Interviewer: The target is the preprotein translocase subunit SecB: MTGVSEMRLLKYKVVKTYFELNEHFQYKKEKINLEPVFKRDVAKLDDQKYEITLGISISSDHYQYAVPFNVEVIIKALFEMNDWEKVEMKTLAIDNATAILFPYLRTLLANVTMNGNVPPYMLPIMNVAMLFNEKQKETFKQ

The starting binder is a nanobody: DVQLQESGGGLVQAGGSLRLSCAASGSSIRLFVMGWWRQAPGKEREFVARILNTGSILLADSVKGRFTISIDSAENTLALQMNRLKPEDTAVYYCFAENFRSYWGQGTQVTVSS

Predicted starting complex, target first:
């Protein structure tokens, strides 16, 4: 708890924005289900400095369904936070830093899609820790 | 970085089953979009199935109802259960992981005899 409350966002930058309309997309009567792909990378720069790269994309590439547009946004942020020895505390700190970044990503994605003359895409409310938590024992089947 | 190693390929008669496995090392597969692609001789790689890190699953139309994709986080493995195999399923099957970079396994051959 203490380390999370003492973290500082030192630097933030937009690394990539990409939007491409799918001009040949054929709207069906069905509702279009847009499934964003979330990406995160964490790099330790020194004992108390961590760089978090956070990305989101919507694309028909590799997923075999057509979408009305393709979009990708990537941000990178430098945090000052405690370099916890316990894995649980380090994971919590990184997840909280990720949650701090999520509104920036949400706003950027909405802006990029709005500028593409499509309805702005709003990320759903979600548990950011669950997206990247490698400690949970899960089995996904279909 | 993650390294991917496929296994479980082989020769099987039409109507049979195979289970492919992909062992990941160097990183947790929960951090990636995980999937399977296949390539038949003289064709481009084609999508088979994938799991998003949200748990959302997509299967290609050609394999729906016959193939099942799964993750075992404890063993850090991705699996593809292939049932009711057809000769057109003959291909090299590749394990795929994506974060900011794409990673591919070396592939495992699946051959379905008529």
């Amino acid at each position: 708890m203490t380390g999370v409350s003492e973290m500082r966002l030192l630097k933030y930058k937009v690394v990539k924005t990409y939007f491409e309309l799918n001009e040949h997309f054929q709207y069906k009567k069905e509702k279009i289900n847009l499934e964003p792909v979330f990406k995160r990378d964490v790099a330790k720069l020194d004992d108390q400095k961590y760089e978090i790269t956070l990305g989101i994309s919507i694309s028909s590439d590799h997923y075999q369904y057509a979408v009305p547009f393709n979009v990708e946004v990537i941000i990178k942020a430098l945090f000052e936070m405690n370099d916890w020895e316990k894995v649980e505390m380090k994971t919590l700190a990184i997840d909280n830093a990720t949650a701090i970044l999520f509104p920036y990503l949400r706003t950027l994605l909405a802006n990029v899609t709005m500028n593409g003359n499509v309805p702005p895409y709003m990320l759903p409310i979600m548990n950011v820790a669950m997206l990247f938590n490698e400690k949970q024992k899960e089995t996904f089947k279909q | 970085d993650v390294q991917l190693q496929e296994s479980g390929g082989g020769l099987v008669q039409a109507g049979g089953s195979l289970r492919l496995s992909c062992a990941a090392s160097g990183s947790s597969i929960r951090l990636f979009v995980m999937g399977w692609w296949r390539q038949a001789p003289g064709k481009e790689r084609e999508f088979v199935a994938r799991i998003l890190n949200t748990g959302s699953i997509l299967l290609a139309d050609s394999v729906k109802g016959r193939f099942t994709i799964s993750i075992d986080s404890a063993e850090n493995t991705l699996a593809l259960q292939m049932n009711r195999l057809k000769p057109e399923d003959t291909a090299v099957y590749y394990c795929f992981a994506e974060n900011f970079r794409s990673y591919w396994g070396q592939g495992t051959q699946v051959t379905v005899s008529s």

Where do they meet?

Designer: Numbering each chain sequentially, the binder's CDR1 lies against target V37 and the stretch around F132. CDR2 reaches target E35, F38, Y63 and the tail, F140 to Q142, while CDR3 covers the strands around target K39. Every structure and outcome here is computed, not measured.

Interviewer: Binder R50 forms a salt bridge with target E35 and touches Y63. Does R to M at position 50 lose affinity?

Designer: Yes, a large loss is predicted, with no reliable placement. Methionine probably fails because it cannot pair with the carboxylate.

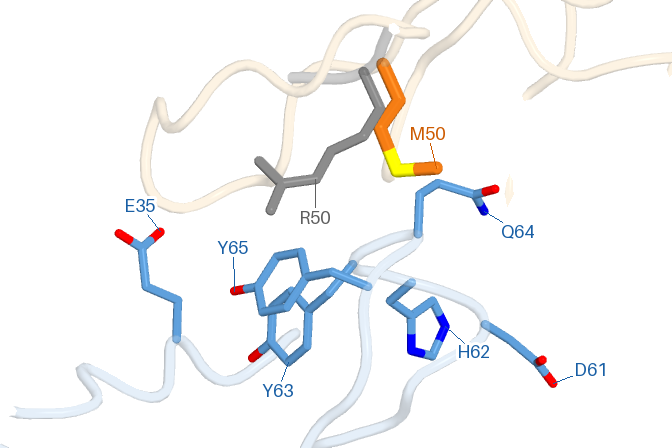
R to M at position 50 near target E35 and Y63, with the old side chain gray, the new orange and the target blue. Here and below, any dashes link polar atoms that lie close in one sampled model; the description keeps to bonds found in a majority of the models.

Interviewer: Binder S56 hydrogen-bonds to target E35, and binder I57 lies along the tail. Is S to V at position 56, with I to F at 57, affinity-enhancing or affinity-reducing?

Designer: Expected to be strongly reducing, and the pose is uncertain. Losing the hydroxyl may matter, but this candidate cannot separate the substitutions.

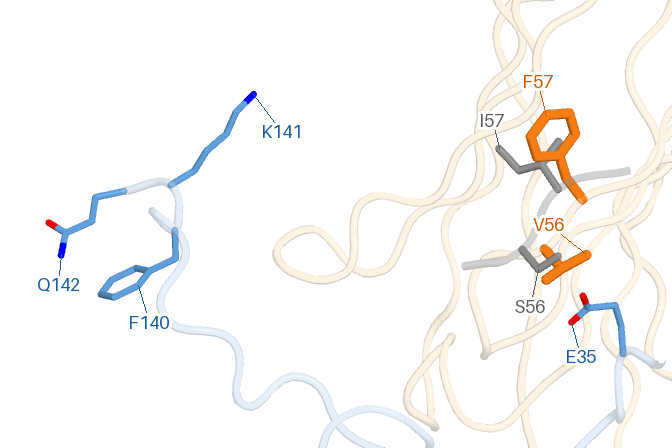
S to V at 56 and I to F at 57, near target E35 and F140 to Q142.

Interviewer: Binder I29 has no stable contact, and binder V33 touches target V37. How do I to V at position 29 and V to L at 33 affect the thermodynamic favourability of binding?

Designer: It is predicted to go up, making this the best design so far, and both carry forward. L33 reaches target H62 as well as V37, and binder N53 gains a hydrogen bond to target L131's backbone. Leucine's reach may help, though neither substitution is isolated.

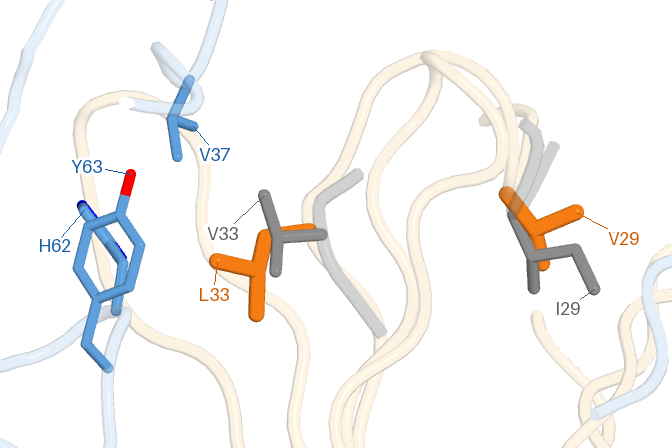
I to V at 29 and V to L at 33, with target V37 and H62.

Interviewer: Binder L31 rests on target F132 and E134. Does L to P at position 31 lose affinity?

Designer: Yes, heavily, in the prediction. Those contacts vanish and the binder shifts, perhaps because proline constrains the loop.

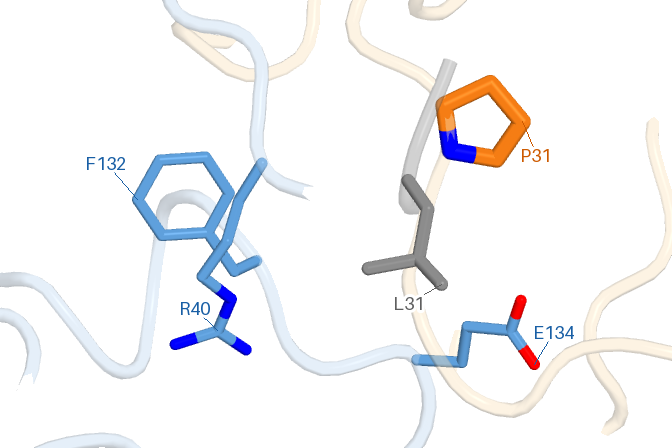
L to P at 31, near target F132 and E134.

Interviewer: Binder S28 touches target E134, and binder L58 target Y63. Is S to D at position 28, with L to A at 58, enhancing or reducing?

Designer: Expected to be reducing. Both contacts disappear and the pose moves. Aspartate may repel the glutamate, and alanine may be too short.

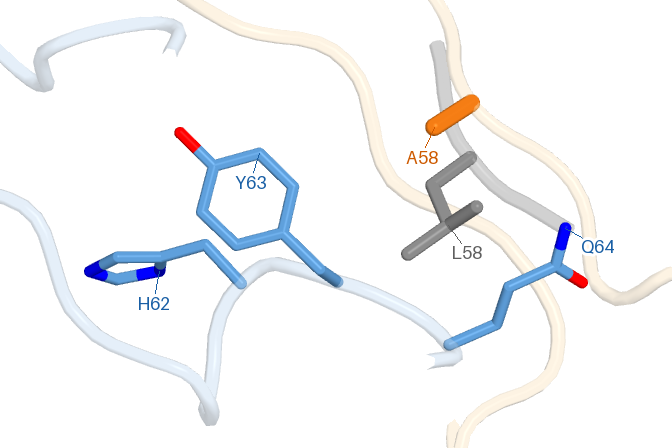
L to A at 58, near target Y63.

Interviewer: Binder R30 hydrogen-bonds to target M130's backbone and touches E134. How does favourability respond to R to V at position 30, with I to F at the tail-contacting 57?

Designer: It is predicted to be about unchanged, so neither is kept. V30 retains target E134, while F57 touches only target Q142. Phenylalanine seems tolerable here, casting suspicion on the earlier valine at 56.

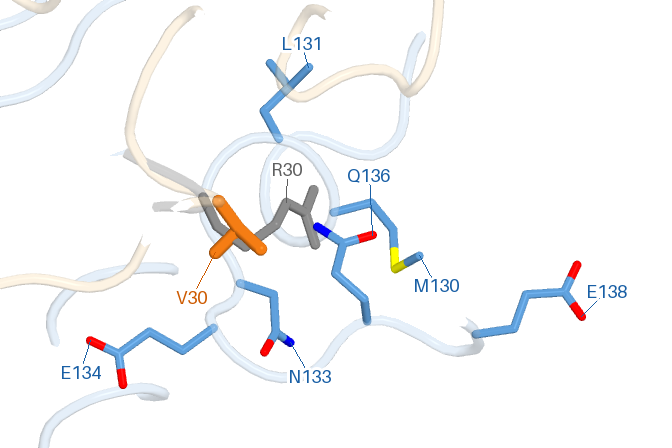
R to V at 30, near target M130 and E134.

Interviewer: Binder I51 contacts target F140, and binder L58 target Y63. Does I to Y at position 51, with L to M at 58, lose affinity?

Designer: Yes, modelled affinity falls sharply. The binder repositions, with M58 touching target Y63 and Q64 but Y51 lacking a steady partner. Tyrosine may be too bulky, though either substitution could be responsible.

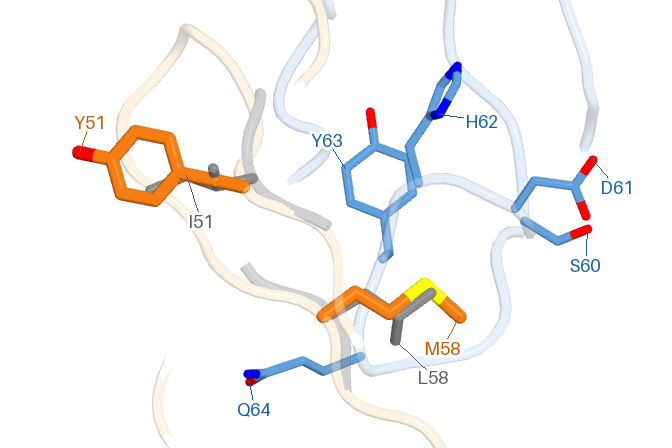
I to Y at 51 and L to M at 58, with target Y63 and Q64 and the old binder overlaid on the new pose.

Interviewer: Binder N99 hydrogen-bonds to target K39 and R40. Is N to W at position 99 enhancing or reducing?

Designer: Expected to be neither, so asparagine stays. Tryptophan trades target R40 for D41, and other contacts rearrange. The K39 bond survives, presumably because it uses the binder's backbone.

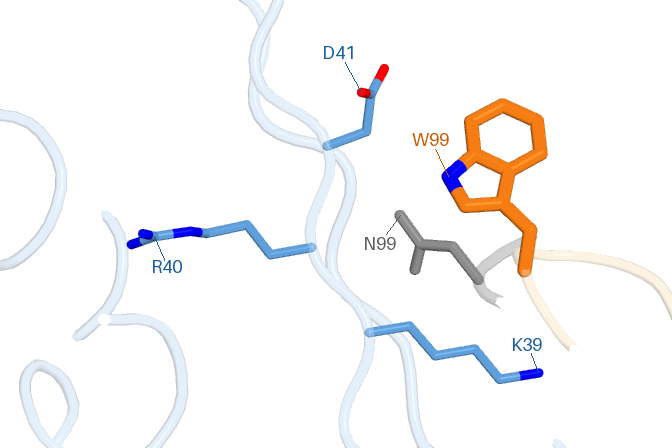
N to W at 99, near target K39, R40 and D41.

Interviewer: How does L to Q at position 58, against target Y63, affect favourability?

Designer: It drops steeply in the prediction, leaving no dependable pose. A polar amide probably suits that aromatic ring less than leucine does.

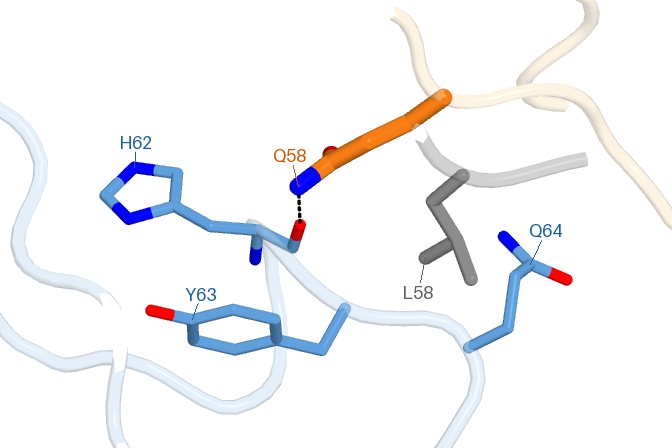
L to Q at 58, near target Y63.

Interviewer: Do S to R at position 56 and I to L at 57, replacing the partners of target E35 and the tail, lose affinity?

Designer: Yes, the computed loss is large. R56 forms a salt bridge with target E35, but L57 leaves the tail and the binder shifts. Charge pairing apparently cannot offset a poorer fit at one or both positions.

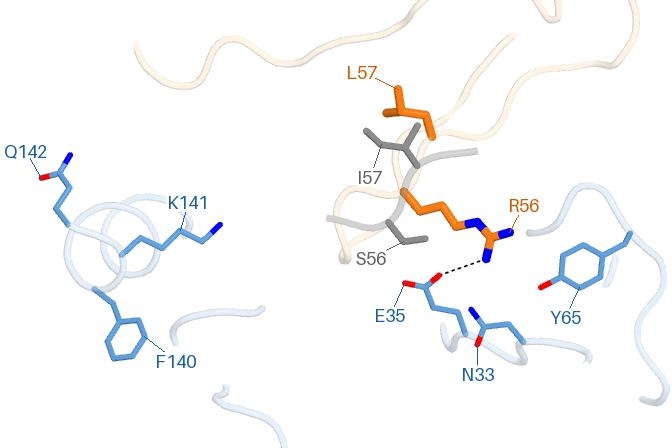
S to R at 56 and I to L at 57, with target E35 and F140 to Q142.

Interviewer: Binder F100 nestles among target K39 to D41, T53 to G55, and I74. Is F to N at position 100, with S to Y at 56 beside target E35, enhancing or reducing?

Designer: Expected to be greatly reducing, with no trustworthy placement. Asparagine may underfill the phenylalanine's site, and tyrosine may crowd the serine's.

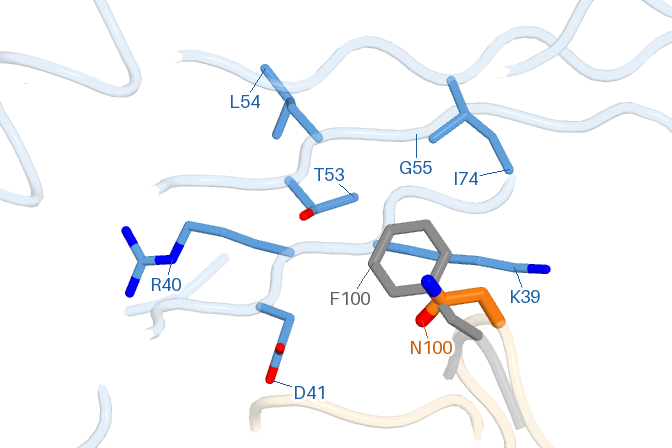
F to N at 100, overlaid on the earlier pose, near target K39, T53 and I74.

Interviewer: Binder G55 just grazes target F140. How does G to T at position 55 affect favourability?

Designer: It is predicted to go down. Threonine finds no lasting contact, the pose moves, and binder I51 leaves target F140. The loop may need glycine's flexibility.

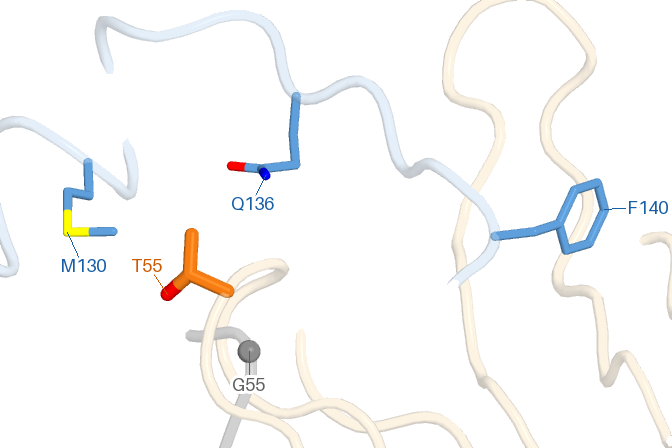
G to T at 55, near target M130 and F140.

Interviewer: Binder L33 touches target V37 and H62, and binder T54 target F38. Does L to F at position 33, with T to I at 54, lose affinity?

Designer: Yes, a loss is predicted. In a shifted pose, F33 meets target Y63 and I54 meets target E35. Extra bulk at either position may displace the binder.

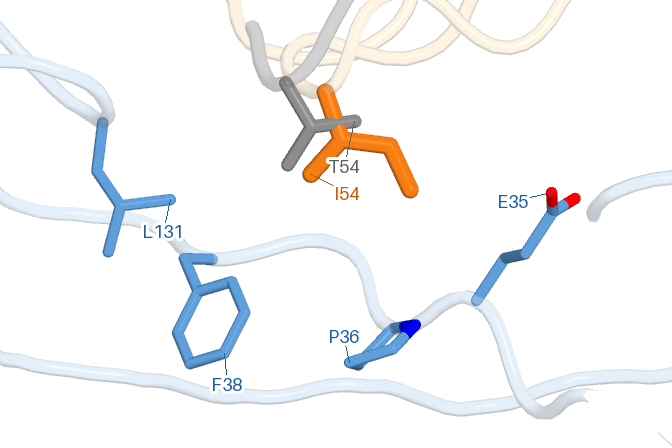
T to I at 54, near target E35 and F38.

Interviewer: Binder N53 hydrogen-bonds to the backbone at target F38 and L131. Is N to E at position 53 enhancing or reducing?

Designer: Expected to be severely reducing, and no convincing pose emerges. Burying a charge among hydrophobic residues is probably costly.

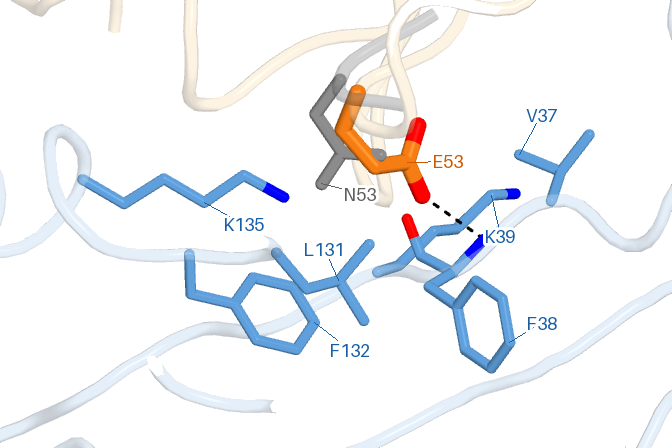
N to E at 53, near target F38, L131 and F132.

Interviewer: What happens to favourability with R to I at position 30, beside target M130 and E134, plus F to H at 100, on the target's strands?

Designer: The modelled decline is large, and the placement is unclear. Since valine at 30 seems tolerable, the smaller, more polar histidine is the likelier cause.

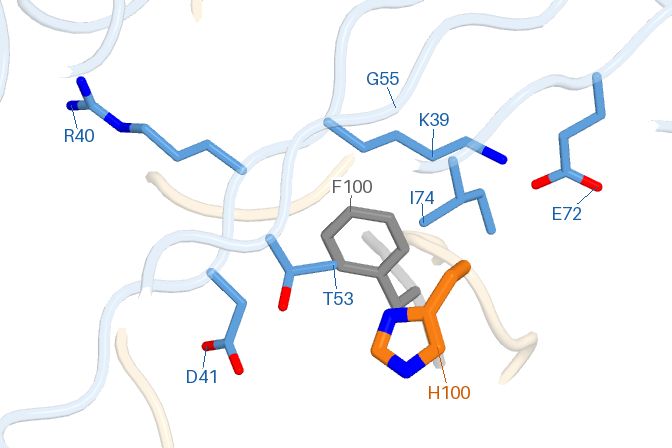
F to H at 100, near target K39, T53 and I74.

Interviewer: Does N to V at position 53, removing the amide that bonds to target F38 and L131, lose affinity?

Designer: No, it gains predicted affinity and becomes the best design so far. V53 sits against target L131 and F132, and binder I69 gains a backbone hydrogen bond with target Q142. This spot seems to favour hydrophobic packing, consistent with glutamate's failure.

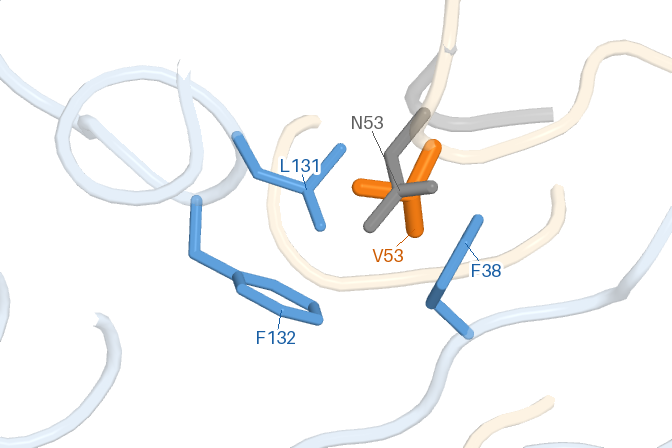
N to V at 53, near target F38, L131 and F132.

Interviewer: On that design, is G to Y at position 55, by target F140, with L to W at 58, against target Y63, enhancing or reducing?

Designer: Expected to be strongly reducing, without a credible pose. Either large ring may overcrowd the interface.

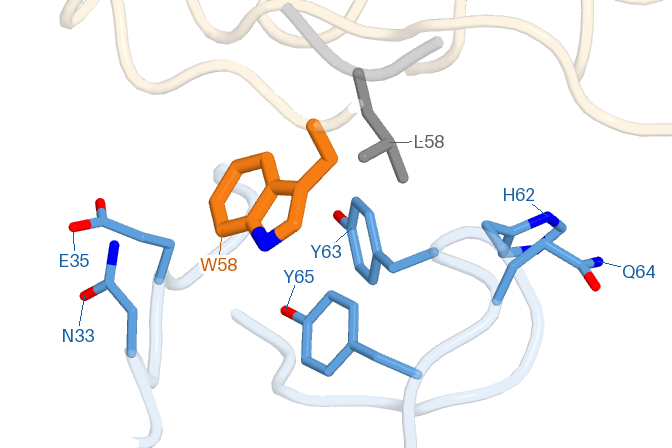
L to W at 58, near target H62, Y63 and Y65.

Interviewer: Which design is best overall?

Designer: The one with I to V at position 29, V to L at 33 and N to V at 53: DVQLQESGGGLVQAGGSLRLSCAASGSSVRLFLMGWWRQAPGKEREFVARILVTGSILLADSVKGRFTISIDSAENTLALQMNRLKPEDTAVYYCFAENFRSYWGQGTQVTVSS

It is predicted to bind far better than the start, with moderate confidence in the interface.

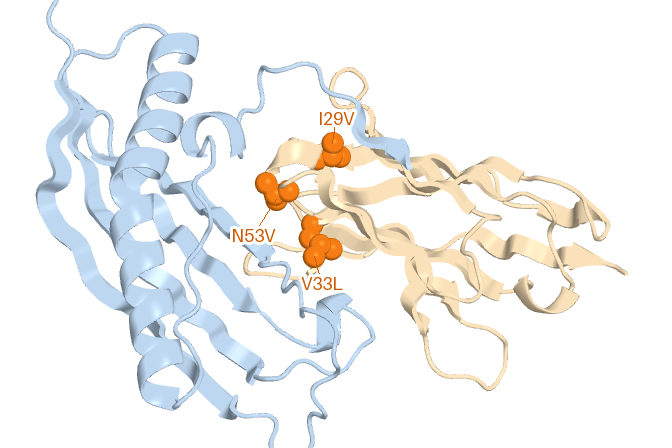
The whole complex, with the target pale blue, the binder pale orange and the substituted side chains as orange spheres.

Interviewer: What does this target want from a binder?

Designer: The predictions favour modest aliphatic side chains: binder V53 against target L131 and F132, L33 against target V37 and H62, L31 against target F132, and L58 against target Y63. They favour keeping binder F100's hydrophobic ring on the strands, and positive R50 and small, polar S56 facing target E35. Binder I51 and I57 hold the tail, alongside backbone pairing from the framework, while binder positions 30 and 99 appear more permissive.

They disfavour proline at 31, negative charge at 53, replacing glycine at 55, and glutamine at 58. Larger residues at 56 and smaller polar ones at 100 also look unfavourable, though that evidence comes only from paired substitutions.